Refining a nanobody against a bacterial DUF3833 protein

The target is a bacterial DUF3833 domain-containing protein: MNRLKNLILLGAVMVLSACTSPSLSHYDNTTPTLDIKEYFDGPIQAWGVVQDWRGNVTRKFDIEMVGSWDGDTGTLEEDFVYDNGKTQRRVWNITKISDKDYEGTASDIKGKARGQTNGNAVQWQYQMNLEVDGKTYLVTFDDWMFAMKDGVLINRSYIKKFGITVAELTIFMKKK

The starting nanobody, numbered sequentially along its chain: EVQLVESGGGLVQAGGSLRLSCVASGIDVETAFLAWYRQPPGNERDWVATIVRYTIVYADSVKGRFTVSRDNAKNTLYLQMNSLEPEDTATYYCWDPRNDIWGQGTLVTVSS

All structures and binding outcomes here are computed predictions, and none has been tested by experiment.

In the binder's CDR2 loop, Arg53 rests against the target's Glu64 and Val66, while Tyr54 touches Glu64 and Lys176 and makes a backbone hydrogen bond to Glu64. Is Arg53Lys + Tyr54Thr predicted to improve or spoil binding?

Result: It spoils predicted binding badly, so the starting design remains the current lead. No reliable bound arrangement emerges, and neither replacement can be singled out.

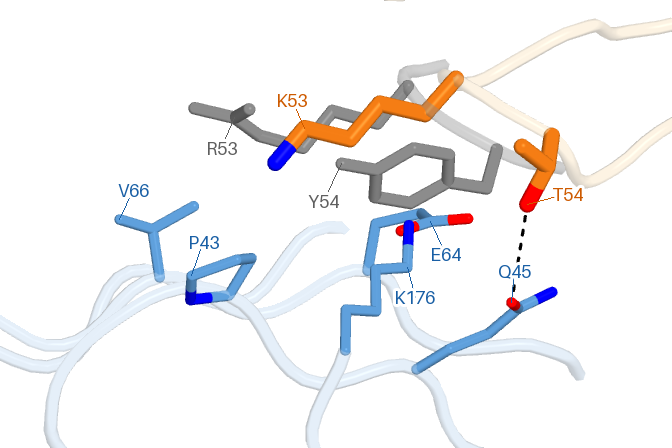
Arg53Lys + Tyr54Thr near the target's Gln45, Glu64, Val66 and Lys176, with old side chains gray, new ones orange and target residues blue. Dashes in these pictures mark polar contacts in a single prediction; a bond that most other predictions lack is treated as absent in the text.

The binder's Thr55, also in CDR2, hydrogen-bonds to the target's Gln45 and Glu64 and touches Asp62. What would you anticipate from Arg53Lys + Thr55Asn?

Result: A steep decline in predicted binding. The placement is again uncertain, so contacts offer no explanation.

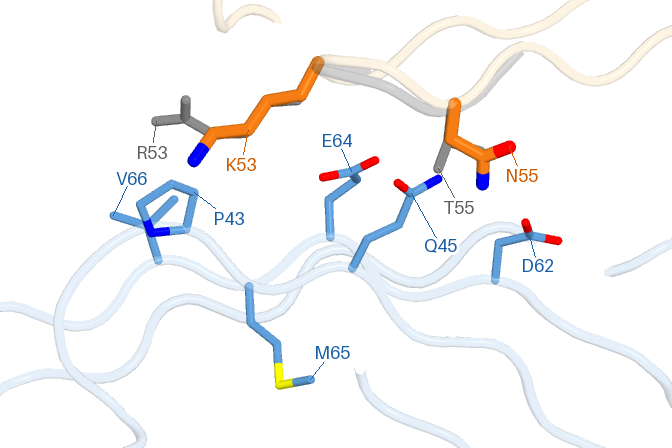
Arg53Lys + Thr55Asn, overlaid on the earlier pose, near the target's Gln45, Asp62, Glu64 and Val66.

Would Tyr54Thr alone, removing the ring beside the target's Glu64 and Lys176, be expected to bind less well than the current lead?

Result: Yes, less well, with no dependable pose. In this setting, the ring may help seat the loop.

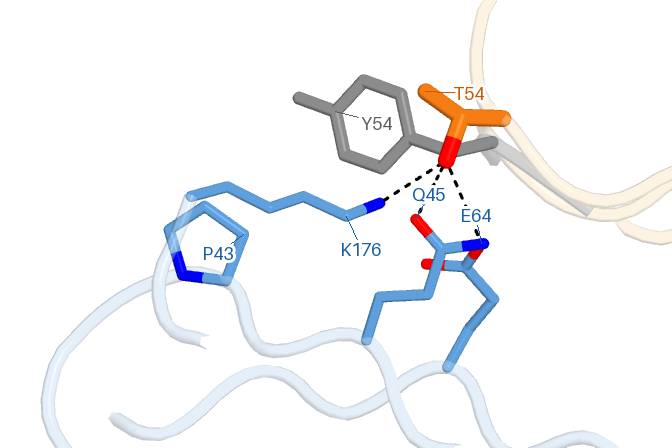
Tyr54Thr near the target's Gln45, Glu64 and Lys176.

The binder's Pro97, in CDR3, only grazes the target's Thr87, and Arg53 still lies against Glu64 and Val66. Can Arg53Lys + Pro97Thr out-bind the current lead in prediction?

Result: Yes, by a wide margin, and it becomes the current lead. Lys53 forms a salt bridge with the target's Asp79, and Thr97 hydrogen-bonds to Thr87. The binder's Thr50 also gains a hydrogen bond to the backbone of the target's Gly85, while Tyr54 leaves Lys176. The new polar links plausibly outweigh some lost packing, though the two replacements share the credit.

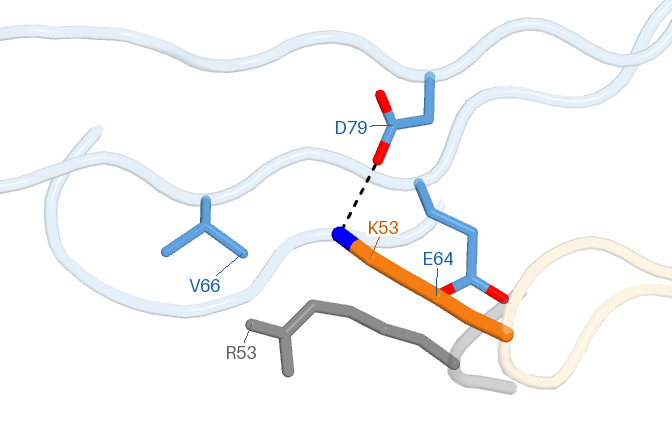
Arg53Lys near the target's Glu64, Val66 and Asp79.

The binder's Thr55 now hydrogen-bonds to the target's Glu64 and touches Asp62 and Val81. In CDR3, Arg98 sits near the target's Arg89, another positive charge. Does Thr55Asn + Arg98Trp improve predicted binding?

Result: No, it makes it far worse. Removing a like-charge pairing might sound helpful, but this variant has no trustworthy placement to interpret.

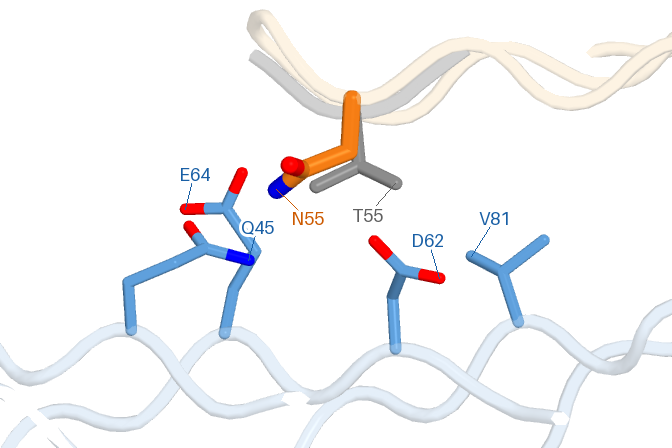
Thr55Asn, overlaid on the earlier pose, near the target's Gln45, Asp62, Glu64 and Val81.

The binder's Tyr54 leans on the target's Glu64 and bonds to it through the backbone. Does Tyr54Phe tend to improve or spoil modelled binding?

Result: It improves it and is carried forward. Both contacts persist, and neighbouring Thr55 adds packing against Glu64. The hydroxyl had no evident partner, which may make it dispensable.

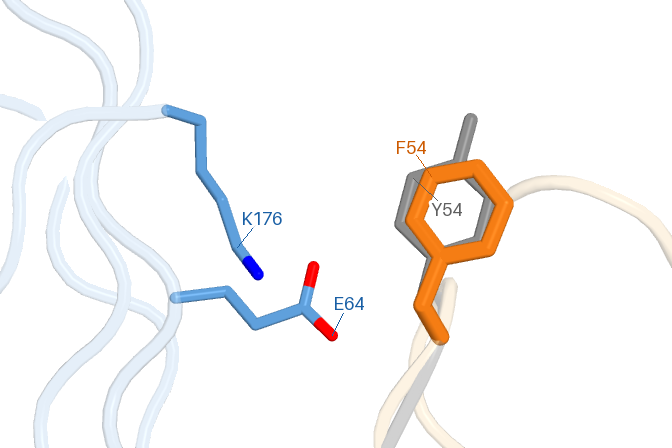
Tyr54Phe near the target's Glu64 and Lys176.

The binder's Lys53 pairs with the target's Asp79, touches Glu64 and lies near Arg89. Thr55 hydrogen-bonds to Gln45 and Glu64 and packs against Asp62 and Val81. What would you anticipate from Lys53Arg + Thr55Ser?

Result: A large predicted decline, without a convincing pose. Both replacements are conservative, yet the pair is poorly tolerated.

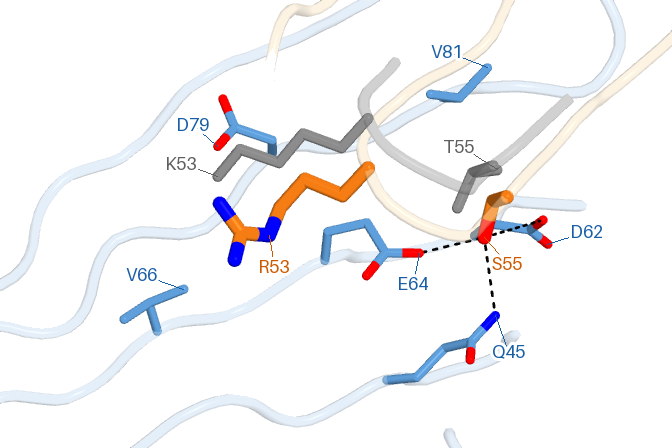
Lys53Arg + Thr55Ser near the target's Gln45, Asp62, Glu64 and Asp79.

The binder's Asp28, in CDR1, has no lasting contact with the target, whereas Lys53 holds its Asp79 salt bridge. Would Asp28Thr + Lys53Arg be predicted to bind less well than the current lead?

Result: Yes, much less well. Thr28 makes no lasting contact either, and Arg53 bridges to both Glu77 and Asp79 of the target. However, the binder's Phe33 loses the target's Thr87, and Thr55 loses Val81. The larger arginine may disturb the fit, although a contribution from Thr28 cannot be excluded. An extra salt bridge need not mean a better interface.

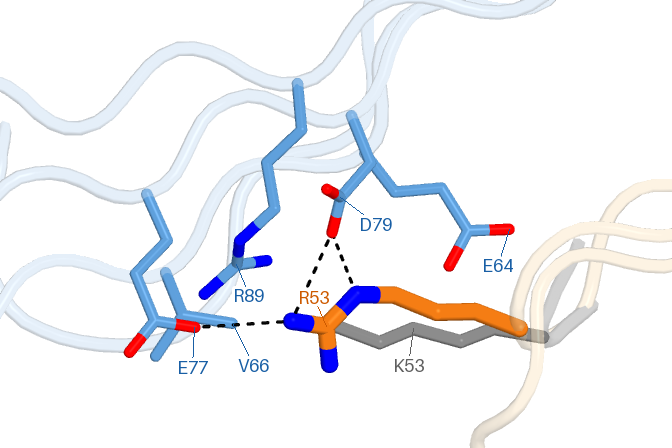
Lys53Arg near the target's Glu64, Glu77, Asp79 and Arg89.

Consider the binder's Lys53 with the target's Asp79, and its Thr97 with the target's Thr87. Can Lys53Gln + Thr97Leu out-bind the current lead in the model?

Result: No, it falls far short and finds no reliable placement. Glutamine lacks the charge and leucine the hydroxyl, so losing either link could be responsible.

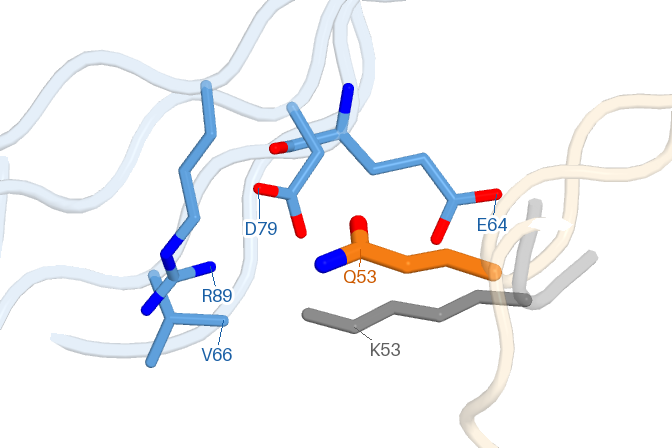
Lys53Gln, overlaid on the earlier pose, near the target's Glu64, Asp79 and Arg89.

The binder's Phe54 packs against the target's Glu64 and makes a backbone bond to it, while Thr55 engages Gln45, Asp62, Glu64 and Val81. Does Phe54Thr + Thr55Asn improve predicted binding?

Result: Yes, and this variant becomes the current lead. Thr54 keeps the ring's contacts and adds a side-chain hydrogen bond to Glu64. Asn55 retains only the Gln45 bond and Asp62 packing, while the binder's Val52 gains the target's Asp79 and Thr87. Each new residue appeared in earlier losing variants, so context seems decisive: Thr54 may take over the bonding to Glu64 that Asn55 gives up.

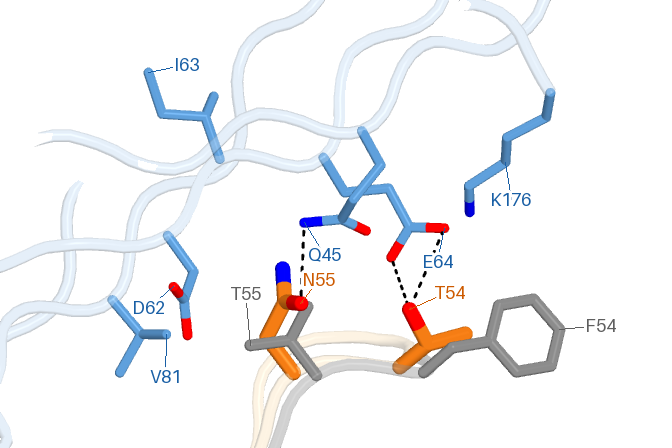
Phe54Thr + Thr55Asn near the target's Gln45, Asp62, Glu64 and Val81.

The binder's Val57, in CDR2, sits against the target's Val81. Is Val57Ile expected to improve or spoil binding?

Result: It spoils predicted binding severely. Ile57 still touches Val81, so the contacts do not explain the drop; perhaps there is little room for another carbon.

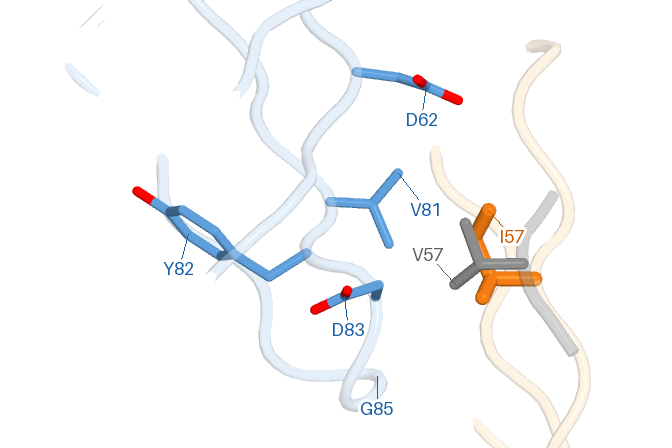
Val57Ile near the target's Asp62, Val81 and Asp83.

In CDR2, the binder's Thr50 touches the target's Val81 and Gly85 and bonds to the Gly85 backbone. Thr54 bonds to Glu64. What would you anticipate from Thr50Ser + Thr54Glu?

Result: A sharp predicted decline, with no secure pose. Glutamate could repel Glu64, and serine offers less packing, but their effects are not separated.

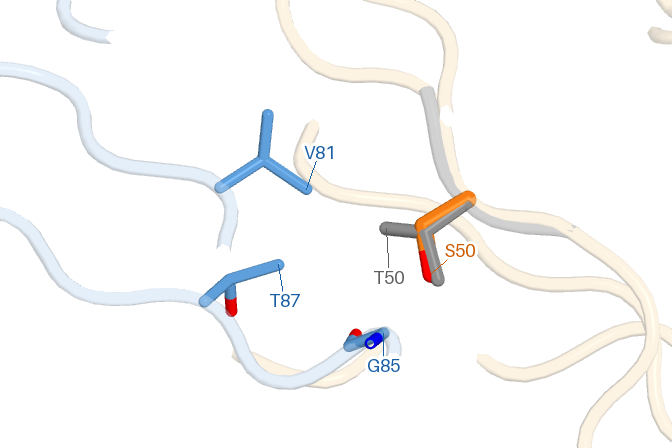
Thr50Ser, overlaid on the earlier pose, near the target's Val81, Gly85 and Thr87.

The binder's Phe33, in CDR1, lies across the target's Asp79, Thr87 and Arg89, and Thr54 grips Glu64. Would Phe33Leu + Thr54Pro be expected to bind less well than the current lead?

Result: Yes, far less well, and its placement is unresolved. Proline has neither a backbone NH nor a hydroxyl to offer Glu64, and leucine lacks the flat ring; either could matter.

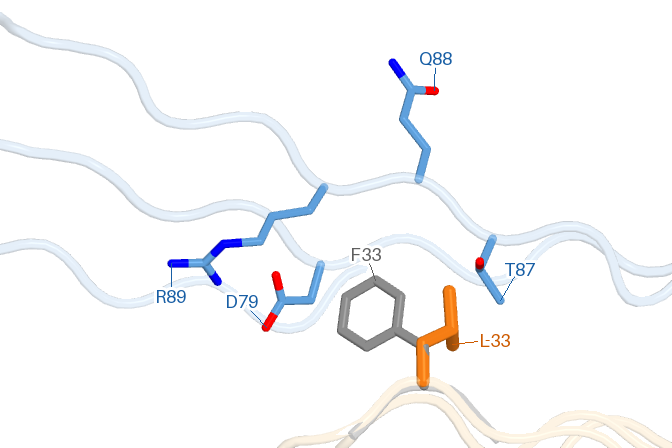
Phe33Leu, overlaid on the earlier pose, near the target's Asp79, Thr87 and Arg89.

The binder's Thr50 sits at the target's Val81 and Gly85, and Arg98 rests against Arg89. Can Thr50Met + Arg98Asn out-bind the current lead in prediction?

Result: No, it falls well short, lacking a credible pose. Methionine cannot supply threonine's hydroxyl bond, and asparagine may be too short to reach Arg89.

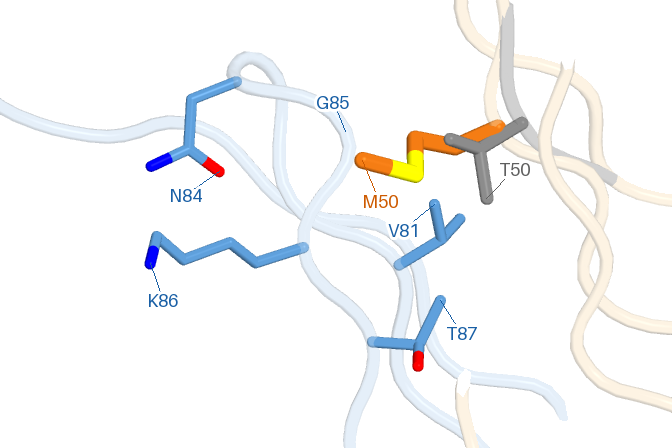
Thr50Met, overlaid on the earlier pose, near the target's Val81, Gly85 and Thr87.

Does Phe33Ile alone, changing the binder's ring over the target's Asp79, Thr87 and Arg89, improve predicted binding?

Result: No, it makes it much worse, and no dependable arrangement appears. Hydrophobicity alone seems insufficient here; the broad, flat shape probably matters.

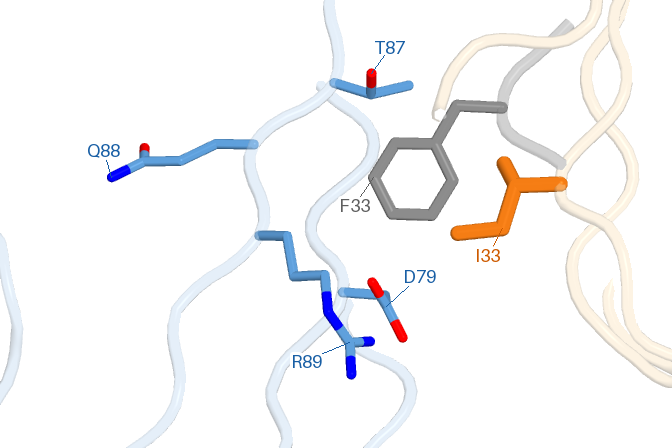
Phe33Ile near the target's Asp79, Thr87 and Arg89.

The binder's Arg98 touches the target's Arg89 despite their matching charges. Does Arg98Trp alone tend to improve or spoil modelled binding?

Result: It spoils it heavily, leaving the pose uncertain. Arginine's flexible length or its charge near this acidic surface may be worth more than the repulsion costs.

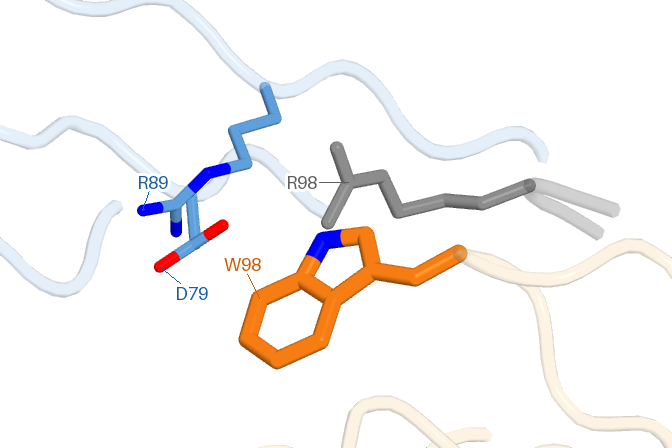
Arg98Trp near the target's Asp79 and Arg89.

The binder's Phe33 covers the target's Asp79, Thr87 and Arg89, while Asn55 bonds to Gln45 and touches Asp62. What would you anticipate from Phe33Leu + Asn55Ser?

Result: A large predicted decline. Ser55 adds hydrogen bonds to Glu64, and the binder's Thr54 and Arg98 gain polar partners too. But Leu33 reaches only Thr87, the binder's Thr50 loses the target's Gly85, and Val52 loses Val81. The added polar contacts apparently cannot offset those losses, though neither replacement is isolated.

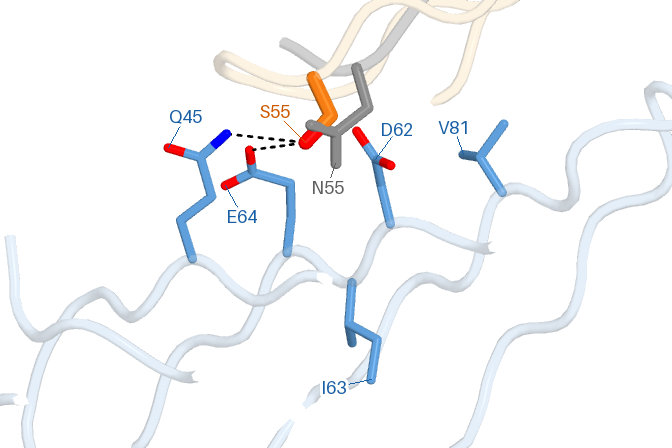
Asn55Ser near the target's Gln45, Asp62, Glu64 and Val81.

The best design overall carries Arg53Lys + Tyr54Thr + Thr55Asn + Pro97Thr, and its predicted binding is far better than the start's, with a confidently modelled interface: EVQLVESGGGLVQAGGSLRLSCVASGIDVETAFLAWYRQPPGNERDWVATIVKTNIVYADSVKGRFTVSRDNAKNTLYLQMNSLEPEDTATYYCWDTRNDIWGQGTLVTVSS

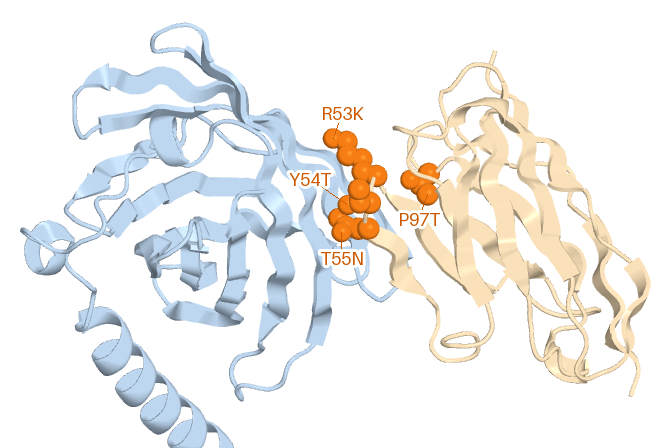
The final complex, with the target pale blue, the binder pale orange and side chains that differ from the start as orange spheres.

What, then, does this target want? Its site is a largely polar, acidic stretch of strands, and the predictions favor a binder whose CDR2 matches it closely. That means lysine at 53 for the target's Asp79, and threonine at 54 together with asparagine at 55 for Glu64 and Gln45. Around the target's Val81 they favor the compact binder residues Thr50, Val52 and Val57, with Thr50 bonding to the Gly85 backbone and framework Trp47 covering Asp83 to Gly85. Near the target's Thr87 and Arg89 they favor the binder's Phe33 ring, a hydrogen-bonding threonine at 97 and arginine at 98.

The predictions argue most directly against isoleucine at binder positions 33 or 57 and tryptophan at 98. With less certainty, since these came in pairs, they disfavor leucine at 33 or 97, arginine or glutamine in place of Lys53, glutamate or proline at 54, serine at 55, asparagine at 98 and replacing Thr50. They also suggest judging neighbouring replacements together, and being wary of extra polar contacts that come at the cost of packing.